Interviewer: The target is molybdenum cofactor guanylyltransferase from an unclassified Arenimonas: MRPCIGLILAGGRSRRMGEDKARLPLAHGNLLAWQVARLAACCDRIVVSGDYPEHVAVPDVLPGLGPLAGLHAAALRFPKAALWVLPVDMPGLRPERLQALRQQAAPAFYGDSPLPAWFPDTDVLVAAITTMLAAAPRELSIRQLHARLQSRALPALPANEQANLNTPEDWAAFSRASATP

The starting minibinder is: QRARERALEIILRMANDENFLEYSESSGMVDFLREFLRELDEDEFEELLDMVPDNPEIREFFREIYEEVHR

Computed backbone of the complex, before any changes:
């Protein structure tokens, strides 16, 4: 049985507000620590993209690839495995959705959003990403990866489950909701 | 030709990563290297070996694949 790796995409140096969303404070730790703790049961091992030494971090092998960089590095580090991937700023995703993804025999995602995603074979994933880089070093996306792998689009989820934390109001609302008794 | 230059750049960046020999466990990585090395003649291959890190295990890994695809 293949080990299942859970990858949290946390390191983003893209042109954004200049804030590291992974380190957003919560009542007990930060967003990244919260995601790791709540999703630990959805895989055999949680790893984190980027420079987060307090976690099992997987640094990029080929920097400058956007979200594909973290995915490529994780797939290289864990051959003969399966992998799901979730961005750190998607806190509303129910863990059961990752468990449902793990049941798919082929790469899969939900609705029209390319993340979270499931890749049942990390060796196939390495081959696909490396070939994409060699053929065209332009902007590469997880949507293009899904197209190449002919990933299955599962039925769409409720919008709140795939919503990203984009504004201070989003952060405040999530922080209040996560502060349960 | 441009694809060949891009592939070489990717291979050299990966070979210079401190964990490269661990990546050699990936069949996806090995398959990519087979396709690339199949296209090289002996002179081109020896030039490649001069570009990769001065590490006998890494150089032996490249040579084993090269000999495999040209036998």
């Amino acid at each position: 049985m293949r080990p299942c790796i859970g990858l949290i995409l946390a390191g983003g140096r893209s042109r954004r507000m200049g804030e590291d969303k992974a380190r957003l404070p919560l009542a007990h730790g930060n967003l990244l620590a919260w995601q790791v703790a709540r999703l630990a049961a959805c895989c055999d091992r949680i790893v984190v993209s980027g420079d987060y030494p307090e976690h099992v971090a997987v640094p990029d092998v080929l920097p400058g690839l956007g979200p594909l960089a973290g995915l490529h590095a994780a797939a290289l580090r864990f051959p003969k495995a399966a992998l799901w991937v979730l961005p750190v700023d998607m806190p509303g995703l129910r863990p059961e959705r990752l468990q449902a993804l793990r049941q798919q025999a082929a790469p899969a995602f939900y609705g029209d959003s390319p993340l979270p995603a499931w890749f049942p074979d990390t060796d196939v994933l390495v081959a696909a990403i490396t070939t994409m880089l060699a053929a065209a070093p332009r902007e590469l996306s997880i949507r293009q990866l899904h197209a190449r792998l002919q990933s299955r689009a599962l039925p769409a989820l409720p919008a709140n489950e795939q919503a990203n934390l984009n504004t201070p109001e989003d952060w405040a609302a999530f922080s209040r909701a996560s502060a349960t008794p | 030709q441009r694809a060949r230059e891009r592939a070489l750049e990717i291979i050299l960046r990966m070979a210079n990563d401190e964990n490269f020999l661990e990546y050699s466990e990936s069949s996806g990585m090995v398959d990519f290297l087979r396709e690339f090395l199949r296209e090289l003649d002996e002179d081109e291959f020896e030039e490649l070996l001069d570009m990769v890190p001065d590490n006998p295990e890494i150089r032996e890994f490249f040579r084993e694949i090269y000999e495999e695809v040209h036998r």

Designer: Every structure and binding outcome here comes from prediction, not measurement.

Interviewer: Take the binder substitutions Met14→Thr and Phe32→Gln. Met14 rests against the target's His72 and Leu76, and Phe32 against its Thr130 and Ala134. Which binds more strongly, this design or its parent, the best so far?

Designer: The parent is predicted to, by far. The variant finds no reliable placement, probably because two hydrophobic side chains turn polar, though their effects can't be separated.

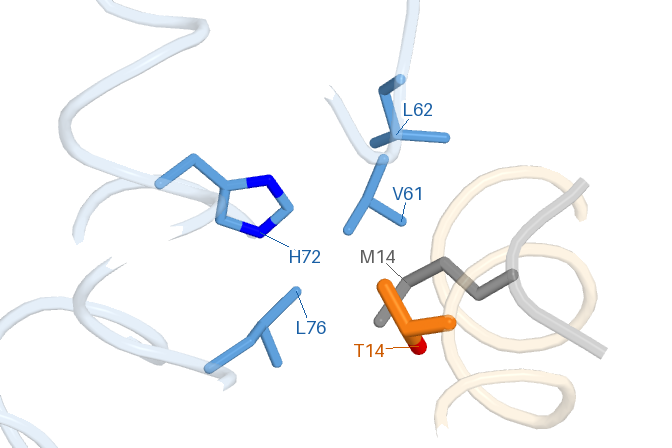
Met14→Thr beside target His72 and Leu76, with the old side chain gray, the new one orange and target residues blue. Dashes in these pictures mark polar contacts in a single prediction; the text counts only contacts that most of the models share.

Interviewer: Binder Arg6 hydrogen-bonds to the target backbone at Ala134 and Ala135, while Ala7 grazes Ala134. Is binding worse or better with Arg6→Tyr and Ala7→Met?

Designer: Much worse, as modelled, with no convincing complex. Tyrosine may fail to replace arginine's hydrogen bonds, or methionine may crowd the site.

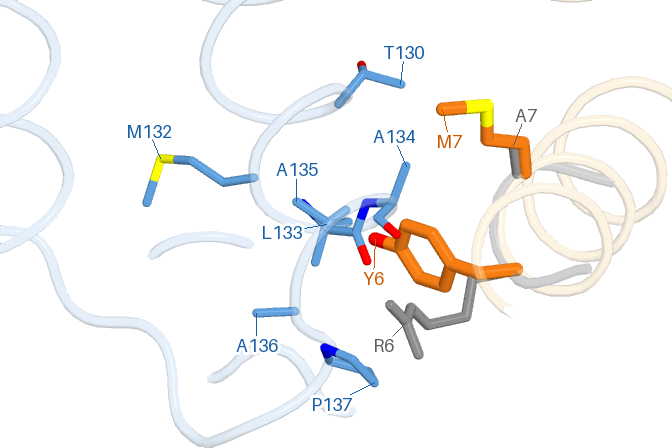
Arg6→Tyr and Ala7→Met, overlaid on the parent's pose near target Ala134 and Ala135.

Interviewer: Binder Met29 brushes target Leu76 and Val126, and Phe32 covers target Thr130 and Ala134. Do Met29→Trp and Phe32→Thr push affinity up or down?

Designer: Sharply down in the prediction, and the docking becomes uncertain. Tryptophan may be too bulky, and threonine too small to replace the ring.

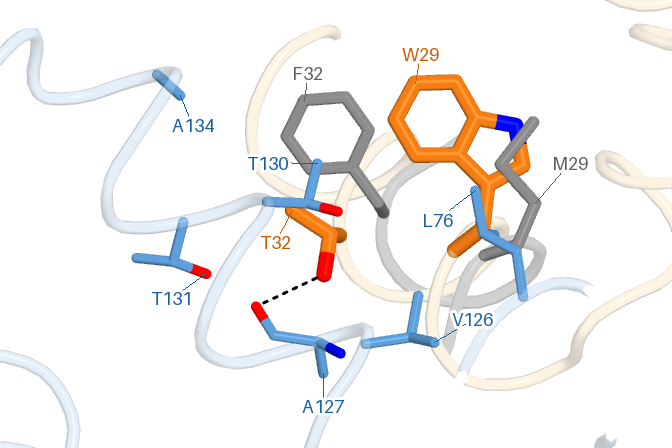
Met29→Trp and Phe32→Thr with target Leu76, Val126, Thr130 and Ala134.

Interviewer: Binder Tyr23 lies against target Val61 and Leu76. Glu22 skims target Arg77, and Ser26 skims target Pro79, Asp123 and Val126. Do Glu22→Leu, Tyr23→His and Ser26→Asp improve affinity?

Designer: No, expected affinity is far poorer, with no dependable binding mode. Histidine is less hydrophobic, and the new aspartate could repel target Asp123.

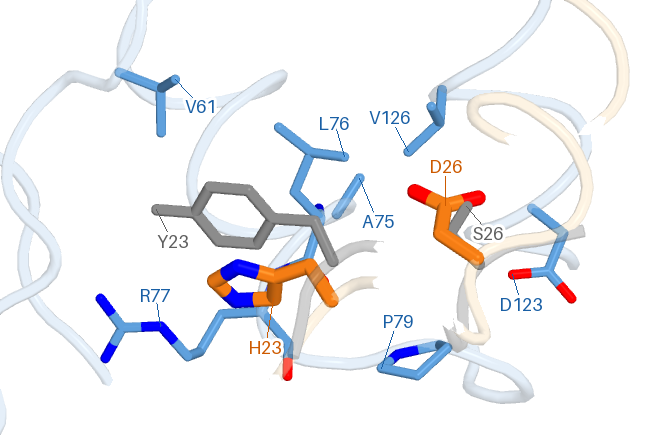
Tyr23→His and Ser26→Asp, overlaid on the parent's pose near target Val61, Leu76 and Asp123.

Interviewer: At two of those same contacts, how do Tyr23→Ile and Ser26→Thr rank against the parent?

Designer: The parent is predicted to bind far more strongly. The variant's placement is unresolved; perhaps isoleucine can't span target Val61 and Leu76 as a ring does, or threonine fits the binder's loop poorly.

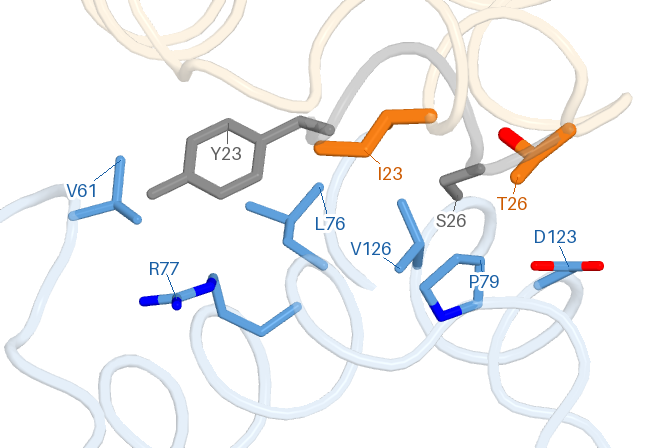
Tyr23→Ile and Ser26→Thr with target Val61, Leu76 and Asp123.

Interviewer: Binder Ile10 nestles among target Leu62, Leu133 and Ala134, while Ala7 and Met29 make only glancing contact. Is binding worse or better with Ala7→Val, Ile10→Tyr and Met29→Tyr?

Designer: Worse, as computed. Val7 now meets target Ala134, Tyr10 hydrogen-bonds to target His72 and Thr130, and Tyr29 remains marginal. But binder Arg6, Tyr10 and Phe32 no longer sit against Ala134, so the added bulk may disturb the existing fit.

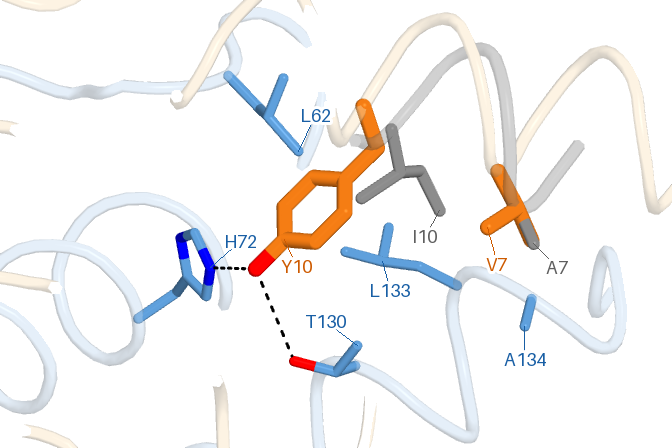
Ile10→Tyr and Ala7→Val with target His72, Thr130 and Ala134.

Interviewer: Arg13, in the binder's first helix, leans on target Leu62. Does Arg13→Lys move affinity up or down?

Designer: Up, by prediction, so this becomes the parent. Lys13 touches both Leu62 and Pro63 in the target loop, and binder Met29 settles against target Leu76. The slimmer side chain may fit better while keeping the charge.

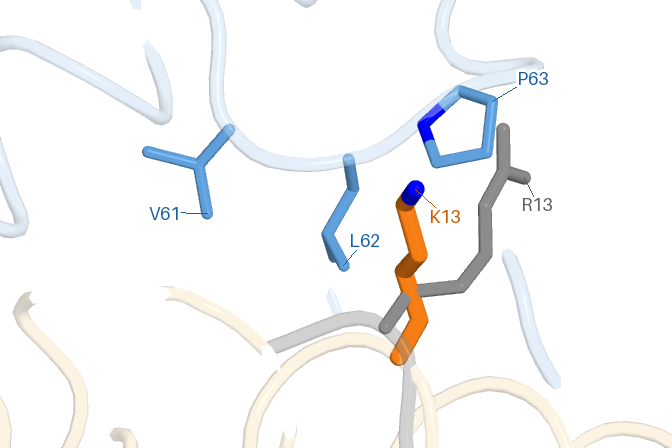
Arg13→Lys with target Leu62 and Pro63.

Interviewer: Binder Ile10 contacts target Leu62, Leu133 and Ala134, and Gly28 just reaches target Asp123, Val126 and Ala127. Do Ile10→Phe and Gly28→Leu give better affinity?

Designer: No, modelled affinity is much poorer, and no credible complex emerges. Either enlargement could hold the binder away from the target's helix.

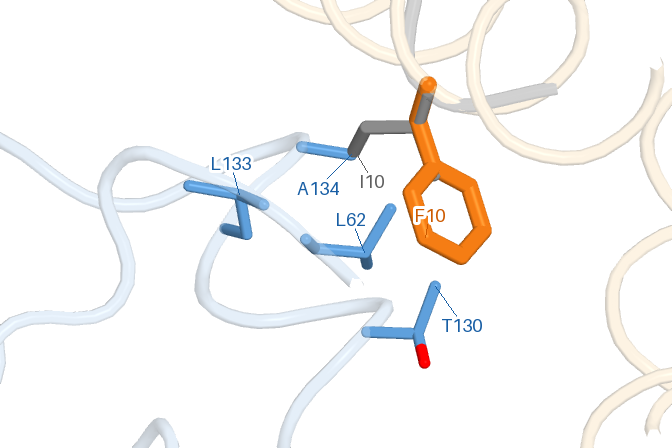
Ile10→Phe, overlaid on the parent's pose near target Leu62, Leu133 and Ala134.

Interviewer: In the binder's loops, Asp17 grazes target Val61, and Ser26 grazes target Leu76, Pro79, Asp123 and Val126. Rank Asp17→Asn with Ser26→Asn against the parent.

Designer: The variant is predicted to be stronger, and both substitutions carry forward. Asn26 hydrogen-bonds to target Asp123 and the Ala75 backbone, and fits against Leu76 and Val126. Binder Met14 gains target Val61, while Lys13 loses target Leu62. Asn17 stays peripheral, so the amide at 26 is the likelier cause, though it isn't isolated.

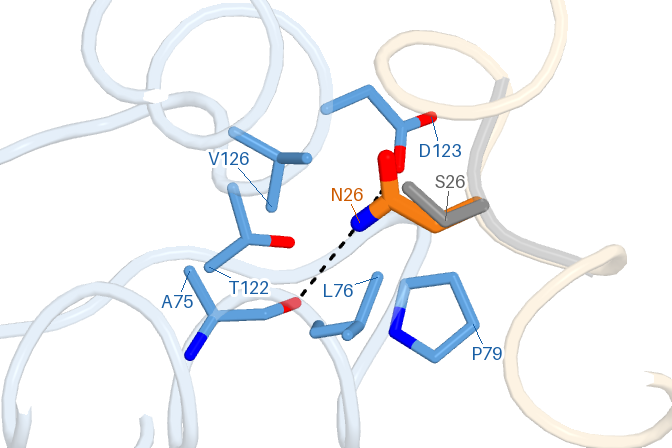
Ser26→Asn with target Ala75, Leu76, Asp123 and Val126.

Interviewer: Binder Arg6 hydrogen-bonds to the target's Ala134 backbone and Ser27 to its Asp123, while Asn17 brushes its Val61. Is binding worse or better with Arg6→Gln, Asn17→Phe and Ser27→Asp?

Designer: Far worse in the prediction, without a trustworthy placement. Glutamine may fall short of the backbone, and Asp27 would face another negative charge.

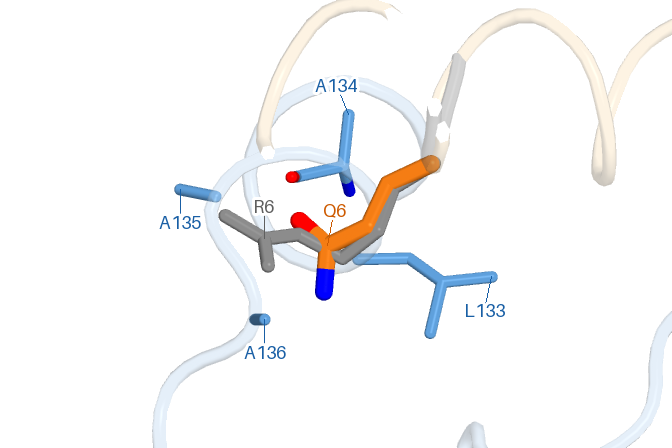
Arg6→Gln, overlaid on the parent's pose near target Ala134 and Ala136.

Interviewer: Binder Met14 and Tyr23 share target Val61 and Leu76, and Met14 also reaches target Leu62. Do Met14→Val and Tyr23→Met send affinity up or down?

Designer: Steeply down, as computed. Met23 keeps both partners, but Val14 hardly reaches the target, and binder Arg6 loses its hydrogen bond to target Ala134. New contacts elsewhere apparently can't compensate for a less filled hydrophobic patch.

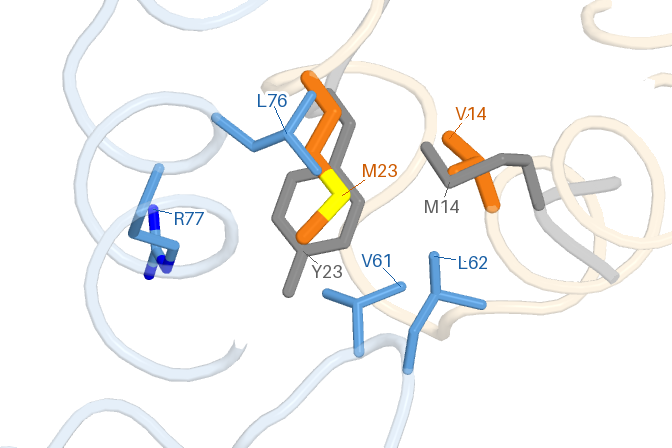
Met14→Val and Tyr23→Met with target Val61, Leu62 and Leu76.

Interviewer: Met29, in the binder's third helix, rests on target Leu76. Does Met29→Phe alone improve affinity?

Designer: No, predicted affinity is poorer. The ring only skims target Leu76 and Val126, and binder Met14 loses target Val61. A rigid aromatic probably fits this space less well than an aliphatic chain.

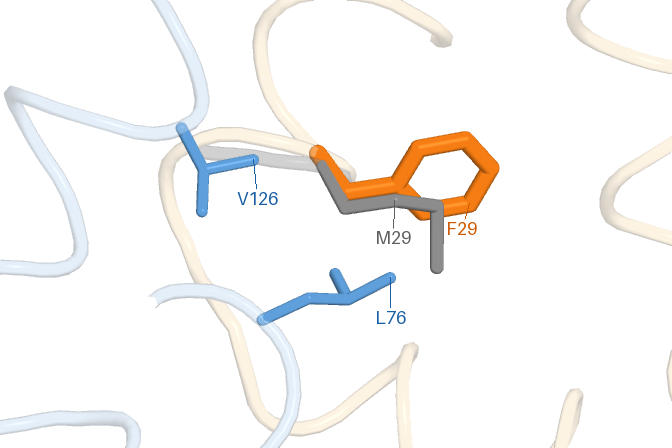
Met29→Phe with target Leu76 and Val126.

Interviewer: Binder Glu22 lightly touches target Arg77, and Phe32 lies over target Thr130 and Ala134. Which is stronger, the parent or Glu22→Pro with Phe32→Glu?

Designer: The parent, by a wide predicted margin. The variant has no settled position. Proline may distort the binder's second helix, and burying glutamate in place of the ring is probably costly.

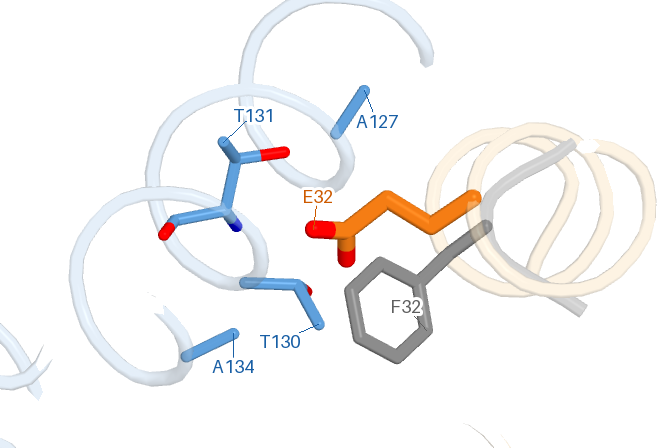
Phe32→Glu, overlaid on the parent's pose near target Thr130 and Ala134.

Interviewer: In that second helix, Tyr23 contacts target Val61 and Leu76, Ser24 has no consistent partner, and Glu25 grazes target Pro79. Is binding worse or better with Tyr23→Phe, Ser24→Thr and Glu25→Gln?

Designer: Better, as modelled, and all three are kept. Phe23 retains both partners, Gln25 closes onto target Pro79, and Thr24 stays unengaged, though binder Met14 loses target Val61. Shedding the hydroxyl or the charge may suit these nonpolar neighbors.

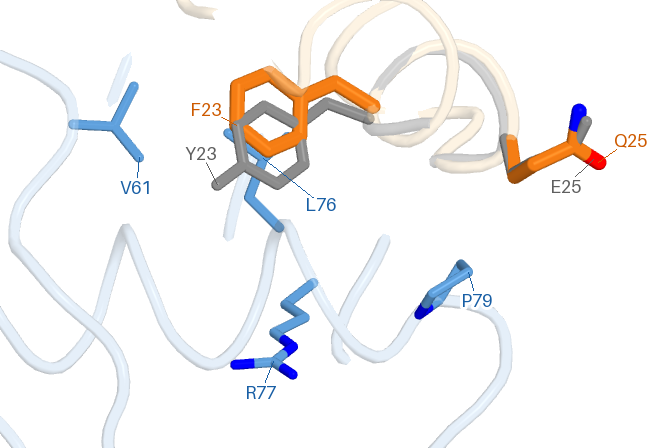
Tyr23→Phe and Glu25→Gln with target Val61, Leu76 and Pro79.

Interviewer: Binder Met29 touches target Leu76, while Leu48, in the fourth helix, makes no lasting target contact. Do Met29→Leu and Leu48→Phe push affinity up or down?

Designer: Up, in the prediction, making this the parent. Leu29 keeps target Leu76. Binder Asn26 leaves that residue but hydrogen-bonds to the target's Thr122 backbone, and Phe32 gains target Thr131. Leucine may seat the helix better, or Phe48, still off the interface, may adjust the fold.

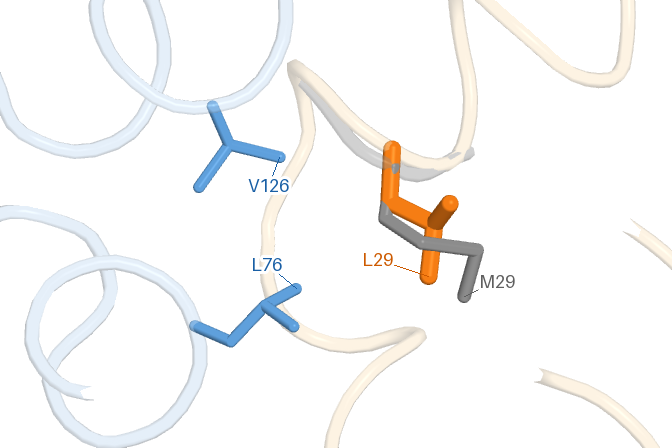
Met29→Leu with target Leu76 and Val126.

Interviewer: Binder Met14 now bridges target Leu62 and Leu76. Does Met14→Ile give better affinity?

Designer: No, computed affinity is about equal, so the parent stays. Ile14 keeps only Leu62, and binder Lys13 shifts from target Pro63 to Leu62. A similarly sized hydrophobic residue seems sufficient.

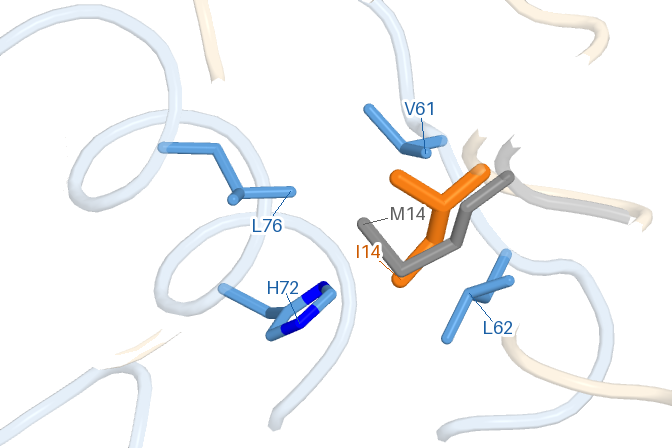
Met14→Ile with target Leu62 and Leu76.

Interviewer: Binder Gly28 skirts target Asp123, Val126 and Ala127, Leu29 meets target Leu76, and Phe32 covers target Thr130, Thr131 and Ala134. How does Gly28→Lys with Leu29→Val and Phe32→Gln rank?

Designer: The parent is expected to bind far more strongly. The variant can't be placed with confidence, plausibly because it loses hydrophobic surface while adding bulk at a close approach.

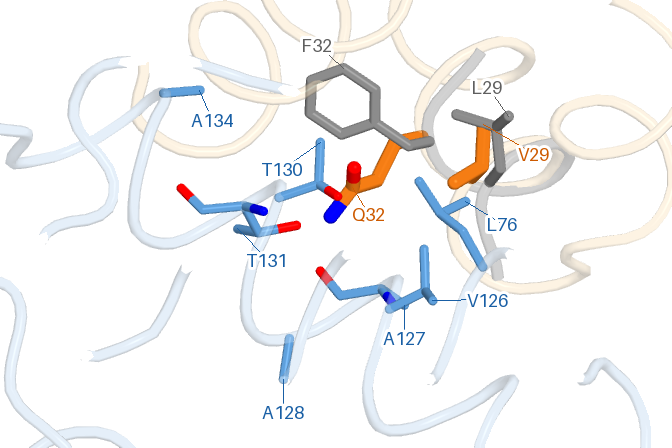
Leu29→Val and Phe32→Gln, overlaid on the parent's pose near target Leu76, Thr130 and Ala134.

Interviewer: Binder Lys13 touches target Pro63, Ser27 hydrogen-bonds to target Asp123, and Phe32 covers the same helical patch. Is binding worse or better with Lys13→Leu, Ser27→Gly and Phe32→Tyr?

Designer: Worse, by prediction. Leu13 adds target Leu62, and Gly27 bonds to Asp123 through its backbone, but Tyr32 keeps only target Thr130. Hydrogen bonds to target Lys80 and Thr122 also disappear. The added hydroxyl or glycine's flexibility may shift the helix.

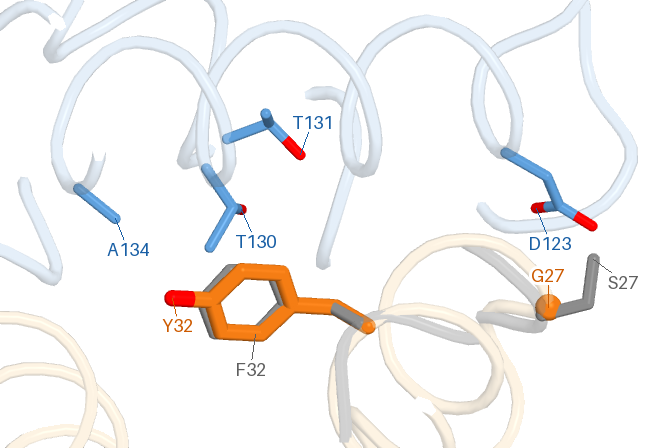
Ser27→Gly and Phe32→Tyr with target Asp123, Thr130, Thr131 and Ala134.

Interviewer: Which design is best overall?

Designer: The one carrying Arg13→Lys, Asp17→Asn, Tyr23→Phe, Ser24→Thr, Glu25→Gln, Ser26→Asn, Met29→Leu and Leu48→Phe. It is predicted to bind far better than the start, with a confidently modelled interface.

Its sequence is: QRARERALEIILKMANNENFLEFTQNSGLVDFLREFLRELDEDEFEEFLDMVPDNPEIREFFREIYEEVHR

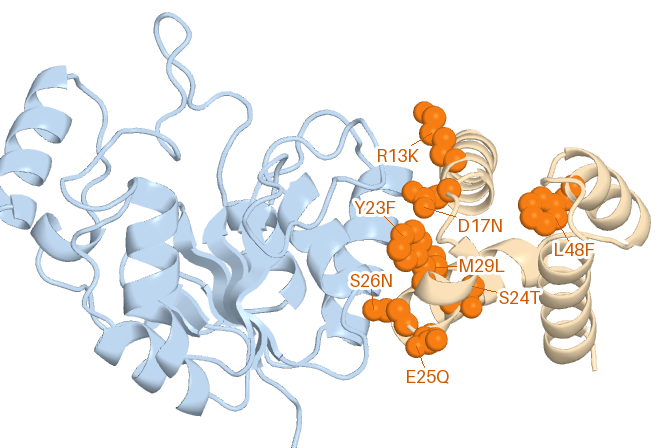
The final complex, with the target pale blue, the binder pale orange and side chains that differ from the start as orange spheres.

Interviewer: What does this target want from a binder?

Designer: The predictions favor closely fitted hydrophobic side chains over two patches. Target Val61, Leu62 and Leu76 suit methionine or isoleucine at binder position 14, phenylalanine at 23 and leucine at 29, with Lys13 alongside at target Pro63. The target helix from Thr130 to Ala134 suits binder Ile10 and Phe32, with Arg6 bonding to its backbone.

Around target Asp123, they favor neutral hydrogen-bond donors, as in binder Asn26 and Ser27. They disfavor acids at those positions, aromatics at 10 or 29, bulk at 28, smaller residues at 14, nonaromatic residues at 23 and added polarity at 32. Most of these preferences are inferred from combined substitutions; only Lys13, Ile14 and Phe29 are assessed alone.